Interviewer: The target is a DUF3783 domain-containing protein: MNILKDRLIIAYGLNDEEIDKLNIKFKDICIKPCVSINENMGEYTLEHILKEESLSDSDTKLPEEKVIIFNGFLGVYLQQAVKKVREVLGAKPILASTTPNSVKMTLHELIDHLVKERQYYQK

The starting nanobody, numbered sequentially like the target, is: EVQLVESGGGLVQAGGSLRLFCAASGFTFSSYVMSWLRQAPGKRREWVALILSNGGTFYADSVKDRFTISRDNAKNTVSLQMNSLKPEDTAIYFCARPARSPFGRIFGGRDYWGQGTQVTVSS

The two are predicted to dock like this:
């Protein structure tokens, strides 16, 4: 799908200063500013977010985590994206990229999986 | 050089069991996420099971409760115990050291996989 090929950063759990730092750092390889997800968006899928669709708030809040999801960053661009985030925000954010499977999951399901998949030893 | 060598495939009757093995060399095995993938005739390669460096396990829905992934860090091996086999489990099975989880979690590096081992389940 064309929406999976456009470079975009989707961020959860970041404050405005952190978002601003990402937008500045990524200016040369990502034209679109970061899309910020809030704790009430658990019923959204990534596909909804990529298509800029609106849904009702969820009654269940997303967990208190920092998650950054890269869309459309392939090969060397993904390697650069990971490095840029680590330089700006350190090691705490969970980093992921969109996949054909993950774009159709709700954010509740996706973020739960990403948190459970956190490596004990982080590189 | 990273090497992954699968074994244990064969022909088995529906309802039967097989155990696959993967011998790993060329890297610090205990530090990496390992997985099994499979590719049925005429189909795309799909994720089957994943095991974190800390021993946490994840399974595709189609194999959950029938397959068990395990690792032996002393022997640098990953195993896949396959029970209650069905004809639709017929595929080439690949051991992998993935760069990402099936849900997009970034572990780092590049993907590696072996040559695969054939599993054929007769009806």
């Amino acid at each position: 799908m064309n929406i999976l090929k456009d470079r975009l950063i989707i961020a959860y759990g970041l404050n405005d200063e952190e978002i601003d730092k990402l937008n500045i750092k990524f200016k040369d390889i990502c034209i679109k500013p970061c899309v910020s997800i809030n704790e009430n968006m658990g019923e959204y899928t990534l596909e909804h977010i990529l298509k800029e669709e609106s849904l009702s708030d969820s009654d269940t809040k997303l967990p208190e985590e920092k998650v950054i999801i890269f869309n459309g960053f392939l090969g060397v661009y993904l390697q650069q994206a990971v490095k840029k985030v680590r330089e700006v925000l350190g090691a705490k954010p969970i980093l992921a990229s969109t996949t054909p499977n993950s774009v159709k999951m709700t954010l509740h399901e996706l973020i739960d999986h990403l948190v459970k998949e956190r490596q004990y030893y982080q590189k | 050089e990273v090497q992954l060598v699968e074994s244990g495939g064969g022909l088995v009757q529906a309802g039967g069991s097989l155990r696959l093995f993967c011998a790993a060399s060329g890297f610090t095995f205990s530090s990496y996420v390992m997985s099994w993938l499979r590719q049925a005739p005429g189909k795309r390669r799909e994720w089957v099971a994943l095991i974190l460096s800390n021993g946490g396990t994840f399974y595709a829905d189609s194999v959950k409760d029938r397959f068990t992934i395990s690792r032996d860090n002393a022997k640098n091996t990953v195993s896949l115990q396959m029970n209650s086999l069905k004809p639709e489990d017929t595929a080439i099975y690949f051991c992998a050291r993935p760069a990402r989880s099936p849900f997009g979690r970034i572990f780092g590096g590049r993907d590696y996989w072996g040559q695969g081992t054939q599993v054929t389940v007769s009806s």

Every structure and binding outcome here is predicted, not measured.

The first variant is L52F/S53K/N54Q, in CDR2. Binder Leu52 rests against target Glu117 and Asn54 against target Tyr120, while Ser53 has no steady partner. True or false: variant and start bind about equally?

Designer: False; the variant is predicted to bind better and becomes the current lead. Phe52 meets target Glu117, Tyr120 and Tyr121, Lys53 reaches Tyr121, and Gln54 grazes both tyrosines and Lys123. Broader aromatic packing may help, but no single replacement can take the credit.

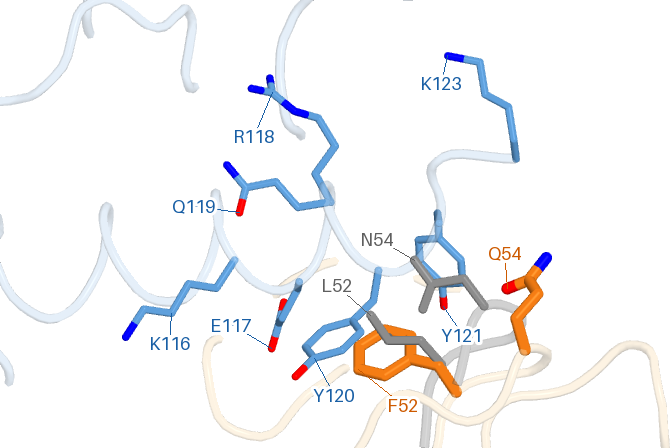
L52F and N54Q near target Glu117, Tyr120 and Tyr121, with old side chains gray, new ones orange and target residues blue. In every panel, a dashed line is a polar contact in that particular model; the description keeps to bonds found in a majority of the models.

Interviewer: In CDR3, Ser101 hydrogen-bonds to target Glu117. S101W would impair recognition. True?

Designer: True, predicted recognition suffers badly. No reliable pose emerges, but tryptophan plausibly crowds a spot suited to a small hydroxyl group.

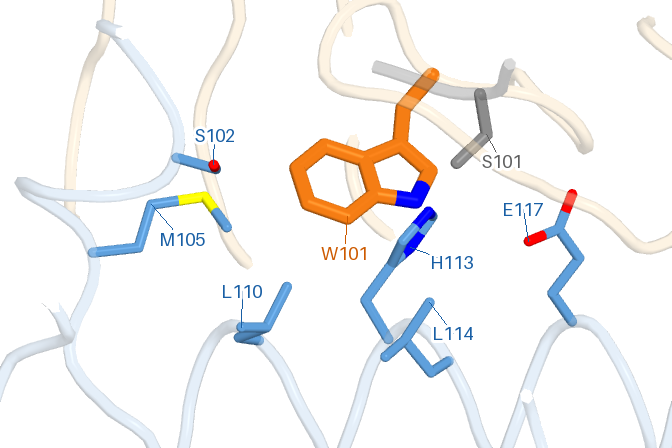
S101W near target His113, Leu114 and Glu117.

Interviewer: Does S101R, replacing that same partner of target Glu117, make a better binder?

Designer: No, a far worse one in the prediction, with no dependable pose. Arginine could pair with glutamate in principle, so size and geometry probably outweigh charge here.

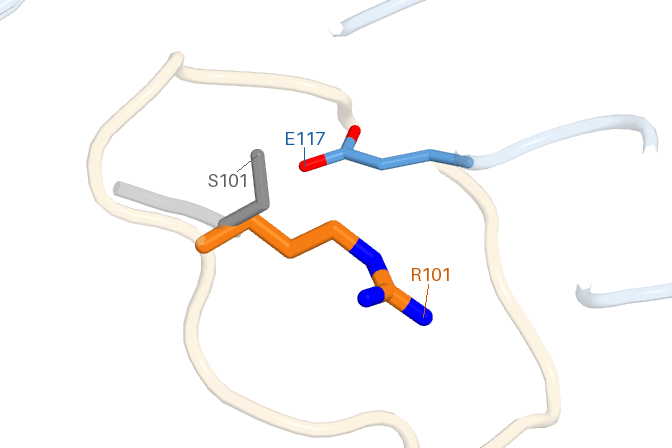
S101R beside target Glu117.

Interviewer: CDR3's Phe103 lies against target Met105 and His113. Imagine changing only F103Y. How would affinity compare?

Designer: Predicted affinity is comparable, so the current lead stays. Tyrosine keeps both contacts, and binder Pro102 gains a backbone hydrogen bond to target Thr99. The extra hydroxyl seems merely tolerated.

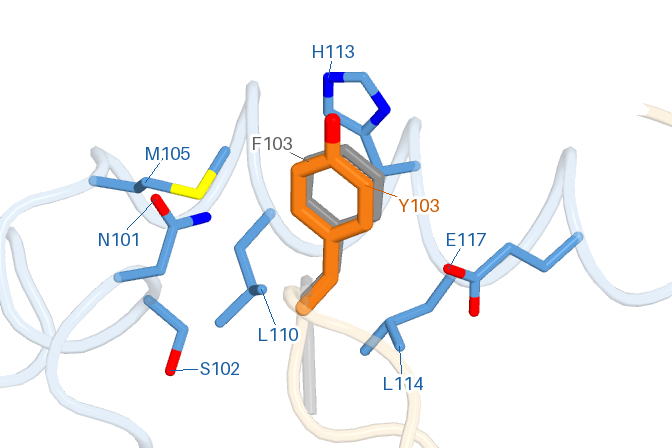
F103Y near target Met105 and His113.

Interviewer: CDR1's Val33 touches target Tyr121. How does V33A alter the interaction?

Designer: The modelled interaction is about as strong, and valine stays. Alanine loses that contact while binder Arg105 gains one with target Ile94, possibly compensating.

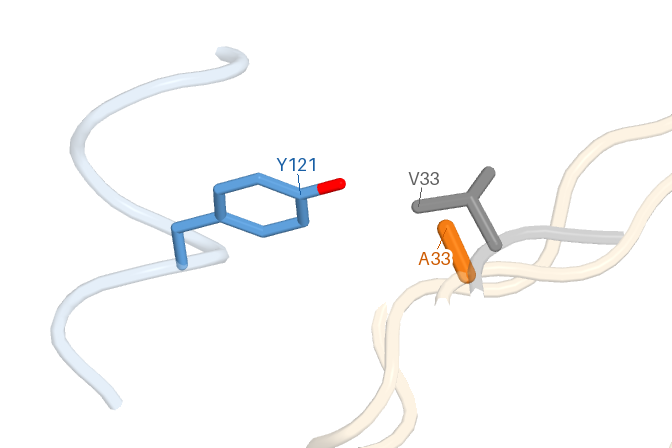
V33A beside target Tyr121.

Interviewer: CDR3's Arg105 leans on target Glu117 and Tyr121 and hydrogen-bonds to Glu117's backbone. Would R105Q be worth keeping?

Designer: Yes, predicted binding improves, and this becomes the current lead. Gln105 touches target Ile94 and hydrogen-bonds to Glu117 and the backbone of Leu114. Binder Phe58 also reaches target His113. The shorter, neutral amide apparently fits the polar groups along this helix better.

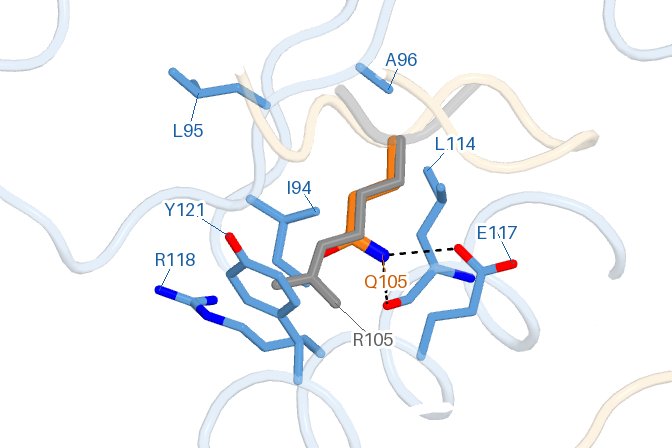
R105Q among target Ile94, Leu114 and Glu117.

Interviewer: Binder Phe52 spans target Glu117, Tyr120 and Tyr121. The F52S variant and the current lead bind about equally: true or false?

Designer: False; it is predicted to bind worse. Serine keeps only Tyr121. Binder Leu50 also reaches that tyrosine, but binder Phe58 loses target His113, Lys116 and Glu117. The ring at 52 probably both covers the helix and helps seat its neighbour.

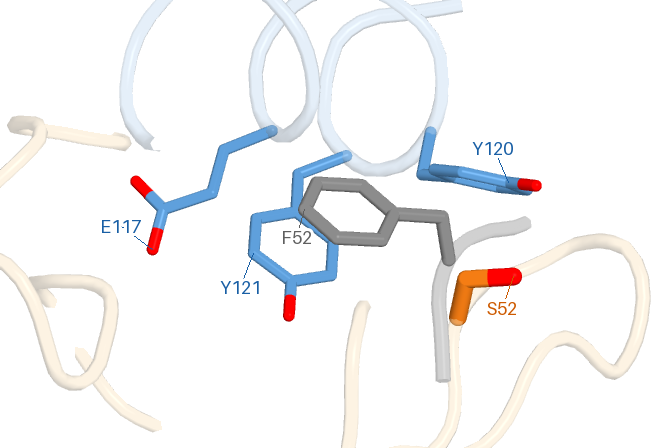
F52S facing target Glu117, Tyr120 and Tyr121.

Interviewer: Binder Lys53 hydrogen-bonds to target Tyr121's backbone and Ser101 to target Glu117, while Gly104 pairs backbones with target Ser97. Would K53S/S101M/G104Y impair recognition?

Designer: Yes, severely, according to the prediction, and the pose is unresolved. Another large residue at 101 is a reasonable suspect, though this variant cannot separate the three replacements.

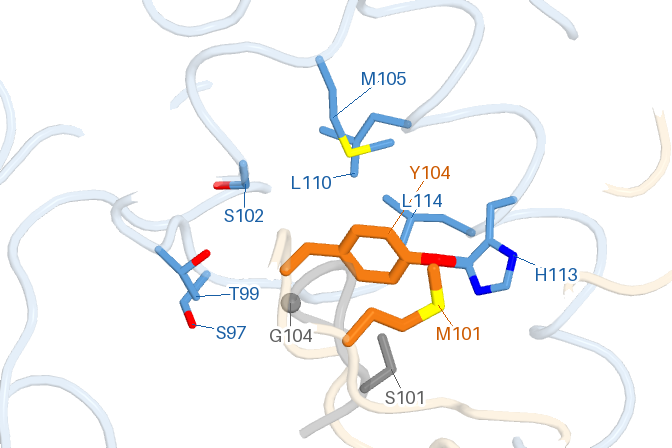
G104Y and S101M near target Ser97, His113 and Leu114.

Interviewer: CDR2's Thr57 only brushes target Tyr120. Does T57S improve the binder?

Designer: No, computed binding is much the same, and threonine stays. Serine has no lasting contact, suggesting that the lost methyl group contributes little.

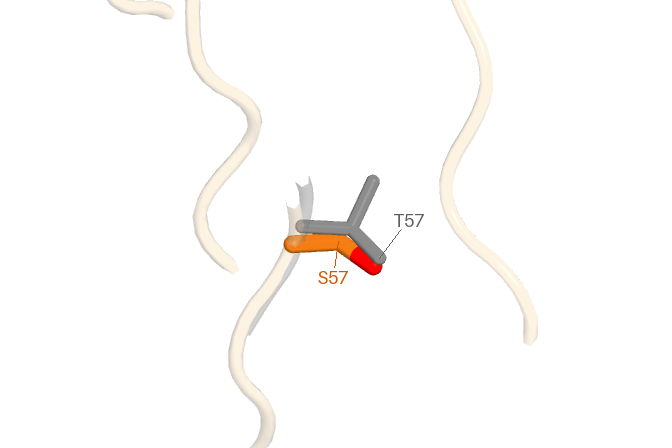
T57S, with no target residue close enough to draw.

Interviewer: Binder Gln54 touches target Lys123 and bonds to its backbone; Phe103 meets target Met105, His113 and Glu117; Gln105 engages target Ile94, Leu114 and Glu117. Imagine Q54Y/F103K/Q105R. How would affinity compare?

Designer: Expected affinity is far lower, with no trustworthy pose. Restoring Arg105 undoes an earlier gain, and lysine puts a charge where a nonpolar ring sat, but each replacement's share is unknown.

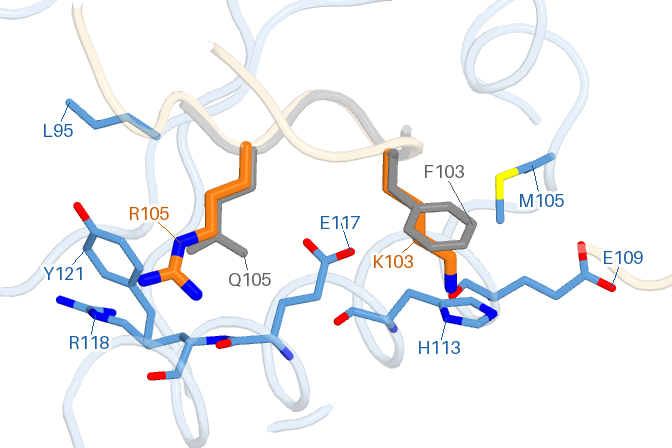
Q105R and F103K, overlaid on the current lead's pose, near target Met105, His113 and Glu117.

Interviewer: Take G104Y alone, where the binder's backbone bonds to target Ser97. How does the interaction change?

Designer: It is greatly diminished in the prediction, and no convincing pose remains. Glycine probably allows a close approach or backbone shape that tyrosine cannot. This replacement could by itself account for the loss with K53S/S101M/G104Y.

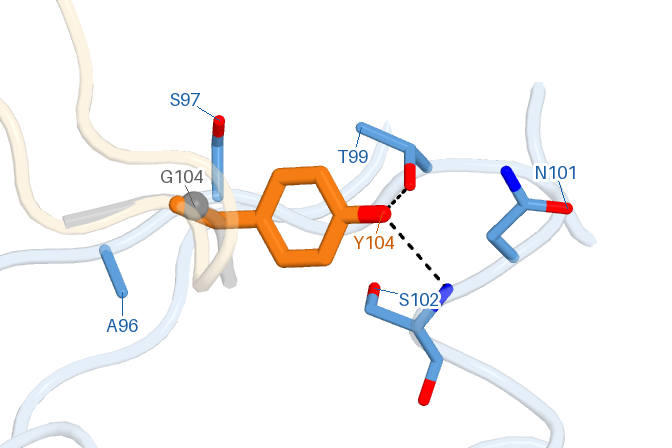
G104Y near target Ala96, Ser97 and Thr99.

Interviewer: Back to binder Phe103, against target Met105, His113 and Glu117. Is F103L worth adopting?

Designer: Not especially; predicted binding barely changes, so phenylalanine stays. Leucine retains Met105 and His113 and trades Glu117 for target Leu110. Hydrophobic bulk seems sufficient, with or without a ring.

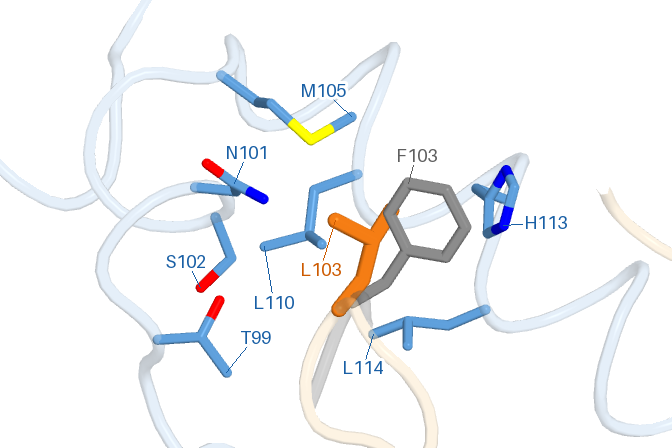
F103L among target Met105, Leu110 and His113.

Interviewer: Next is F52M/F58H/Q105Y. Phe52 covers target Glu117, Tyr120 and Tyr121; Phe58 covers target His113, Lys116, Glu117 and Tyr120; Gln105 touches target Ile94 and bonds to Leu114 and Glu117. True or false: binding stays about equal?

Designer: False; modelled binding is worse. Met52 keeps only the tyrosines, and His58 has no stable contact. Tyr105 touches target Ile94, Leu114, Glu117, Arg118 and Tyr121 but lacks glutamine's hydrogen bonds. Any of these losses could contribute.

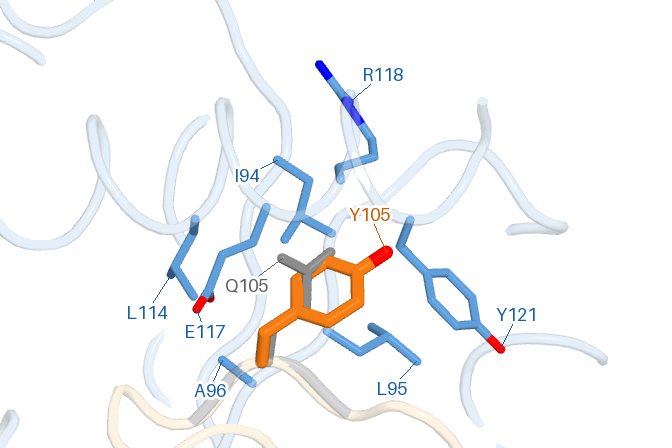
Q105Y among target Ile94, Leu114, Arg118 and Tyr121.

Interviewer: Binder Val33 still touches target Tyr121. V33L would impair recognition. True?

Designer: Not true; predicted recognition improves, making this the current lead. Leucine keeps Tyr121, while binder Arg100 gains target Leu78 and binder Phe103 gains target Asn101. Since alanine makes little difference, leucine's extra reach may settle the complex in a way neither smaller residue can.

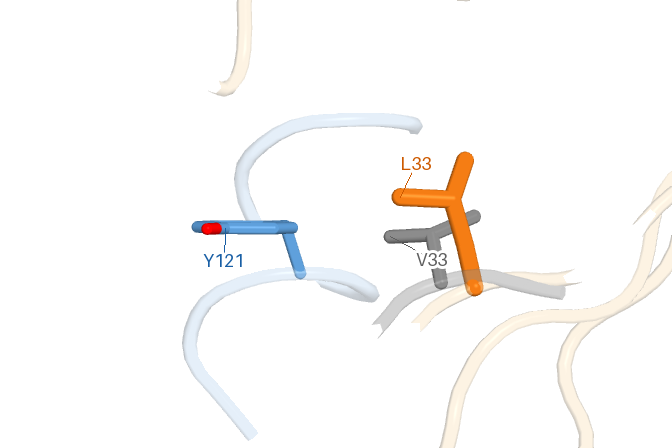
V33L beside target Tyr121.

Interviewer: CDR2's Phe58 lies along target His113, Lys116, Glu117 and Tyr120. Does F58W make a better binder?

Designer: No, the prediction is a worse one. Tryptophan holds none of those contacts. Binder Gln105 gains packing against target Leu114, but Arg100 loses target Leu78, and Pro102 loses its backbone bonds to target Thr99 and Asn101. The larger ring probably fits poorly and disturbs CDR3 too.

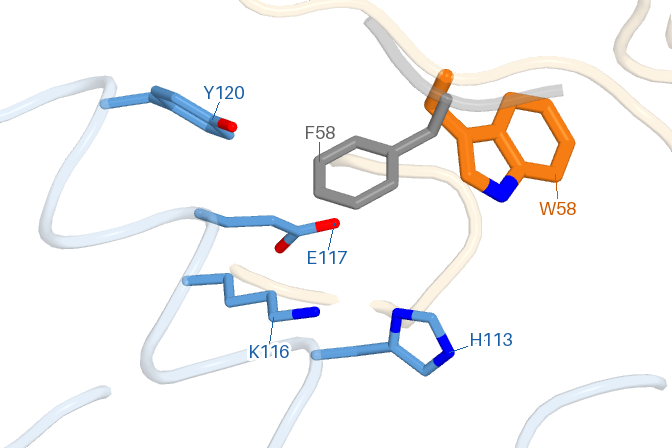
F58W near target His113, Lys116, Glu117 and Tyr120.

Interviewer: Binder Gln54 rests against target Lys123. With only Q54D changed, how would affinity compare?

Designer: Computed affinity is far lower. Aspartate touches target Tyr120 and Lys123, so the contacts don't explain the drop. Lys123 ends the chain shown, and repulsion from its terminal carboxylate is one possibility.

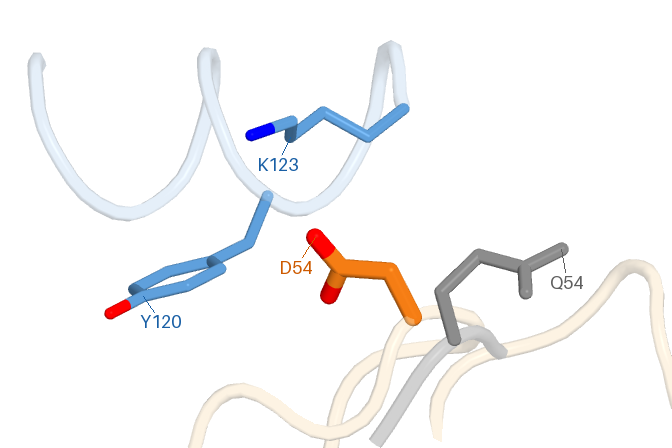
Q54D near target Tyr120 and Lys123.

Interviewer: Binder Lys53 now just skims target Tyr121 and Lys123. What does K53R do to the interaction?

Designer: It leaves predicted binding essentially unaltered, and lysine stays. Arginine grazes the same residues plus target Gln122, as might be expected of a conservative replacement at the rim.

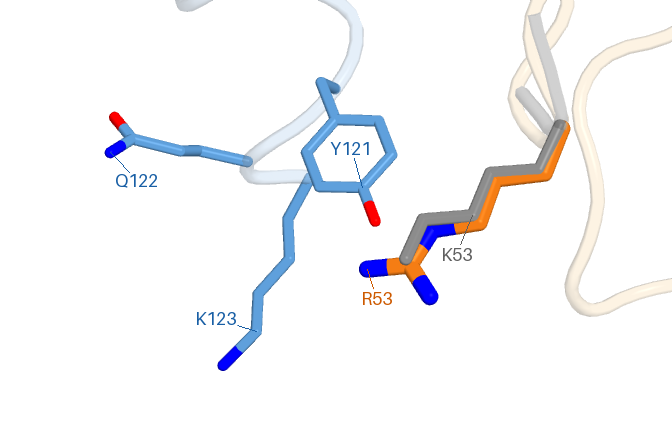
K53R near target Tyr121, Gln122 and Lys123.

Interviewer: Which design ranks best overall?

Designer: The one carrying V33L/L52F/S53K/N54Q/R105Q, which has a confidently modelled interface and is predicted to bind far better than the start: EVQLVESGGGLVQAGGSLRLFCAASGFTFSSYLMSWLRQAPGKRREWVALIFKQGGTFYADSVKDRFTISRDNAKNTVSLQMNSLKPEDTAIYFCARPARSPFGQIFGGRDYWGQGTQVTVSS

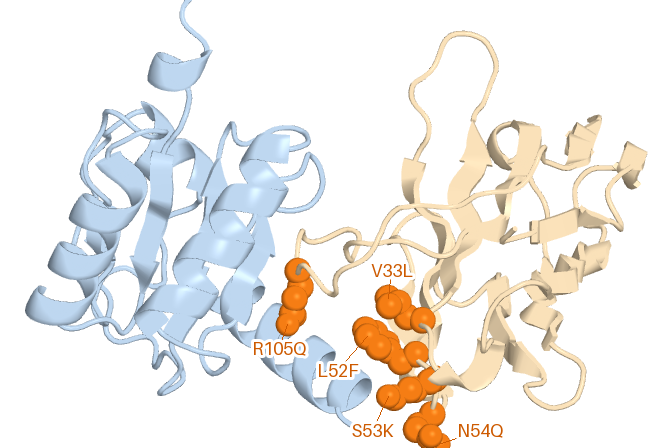
The final complex, with the target pale blue, the binder pale orange and side chains that differ from the start as orange spheres.

Interviewer: What does this target want from a binder?

Designer: The predictions favor a CDR3 that pairs backbones with the target's strand, Gly104 with target Ser97 and Ile106 with target Leu95. Ile106 also nestles against target Phe70, Leu78 and Val82, though no variant tests it. Small, polar Ser101 and the amide of Gln105 supply hydrogen bonds to target Glu117, while binder position 103 accepts phenylalanine, tyrosine or leucine.

Along the target helix from His113 to Tyr121, they favor phenylalanines at binder positions 52 and 58 and leucine at 33, with neutral glutamine at 54 near the target's end. Positions 53 and 57 tolerate conservative replacements. They argue against bulky residues at 101 or 104, aspartate at 54, serine at 52 and tryptophan at 58.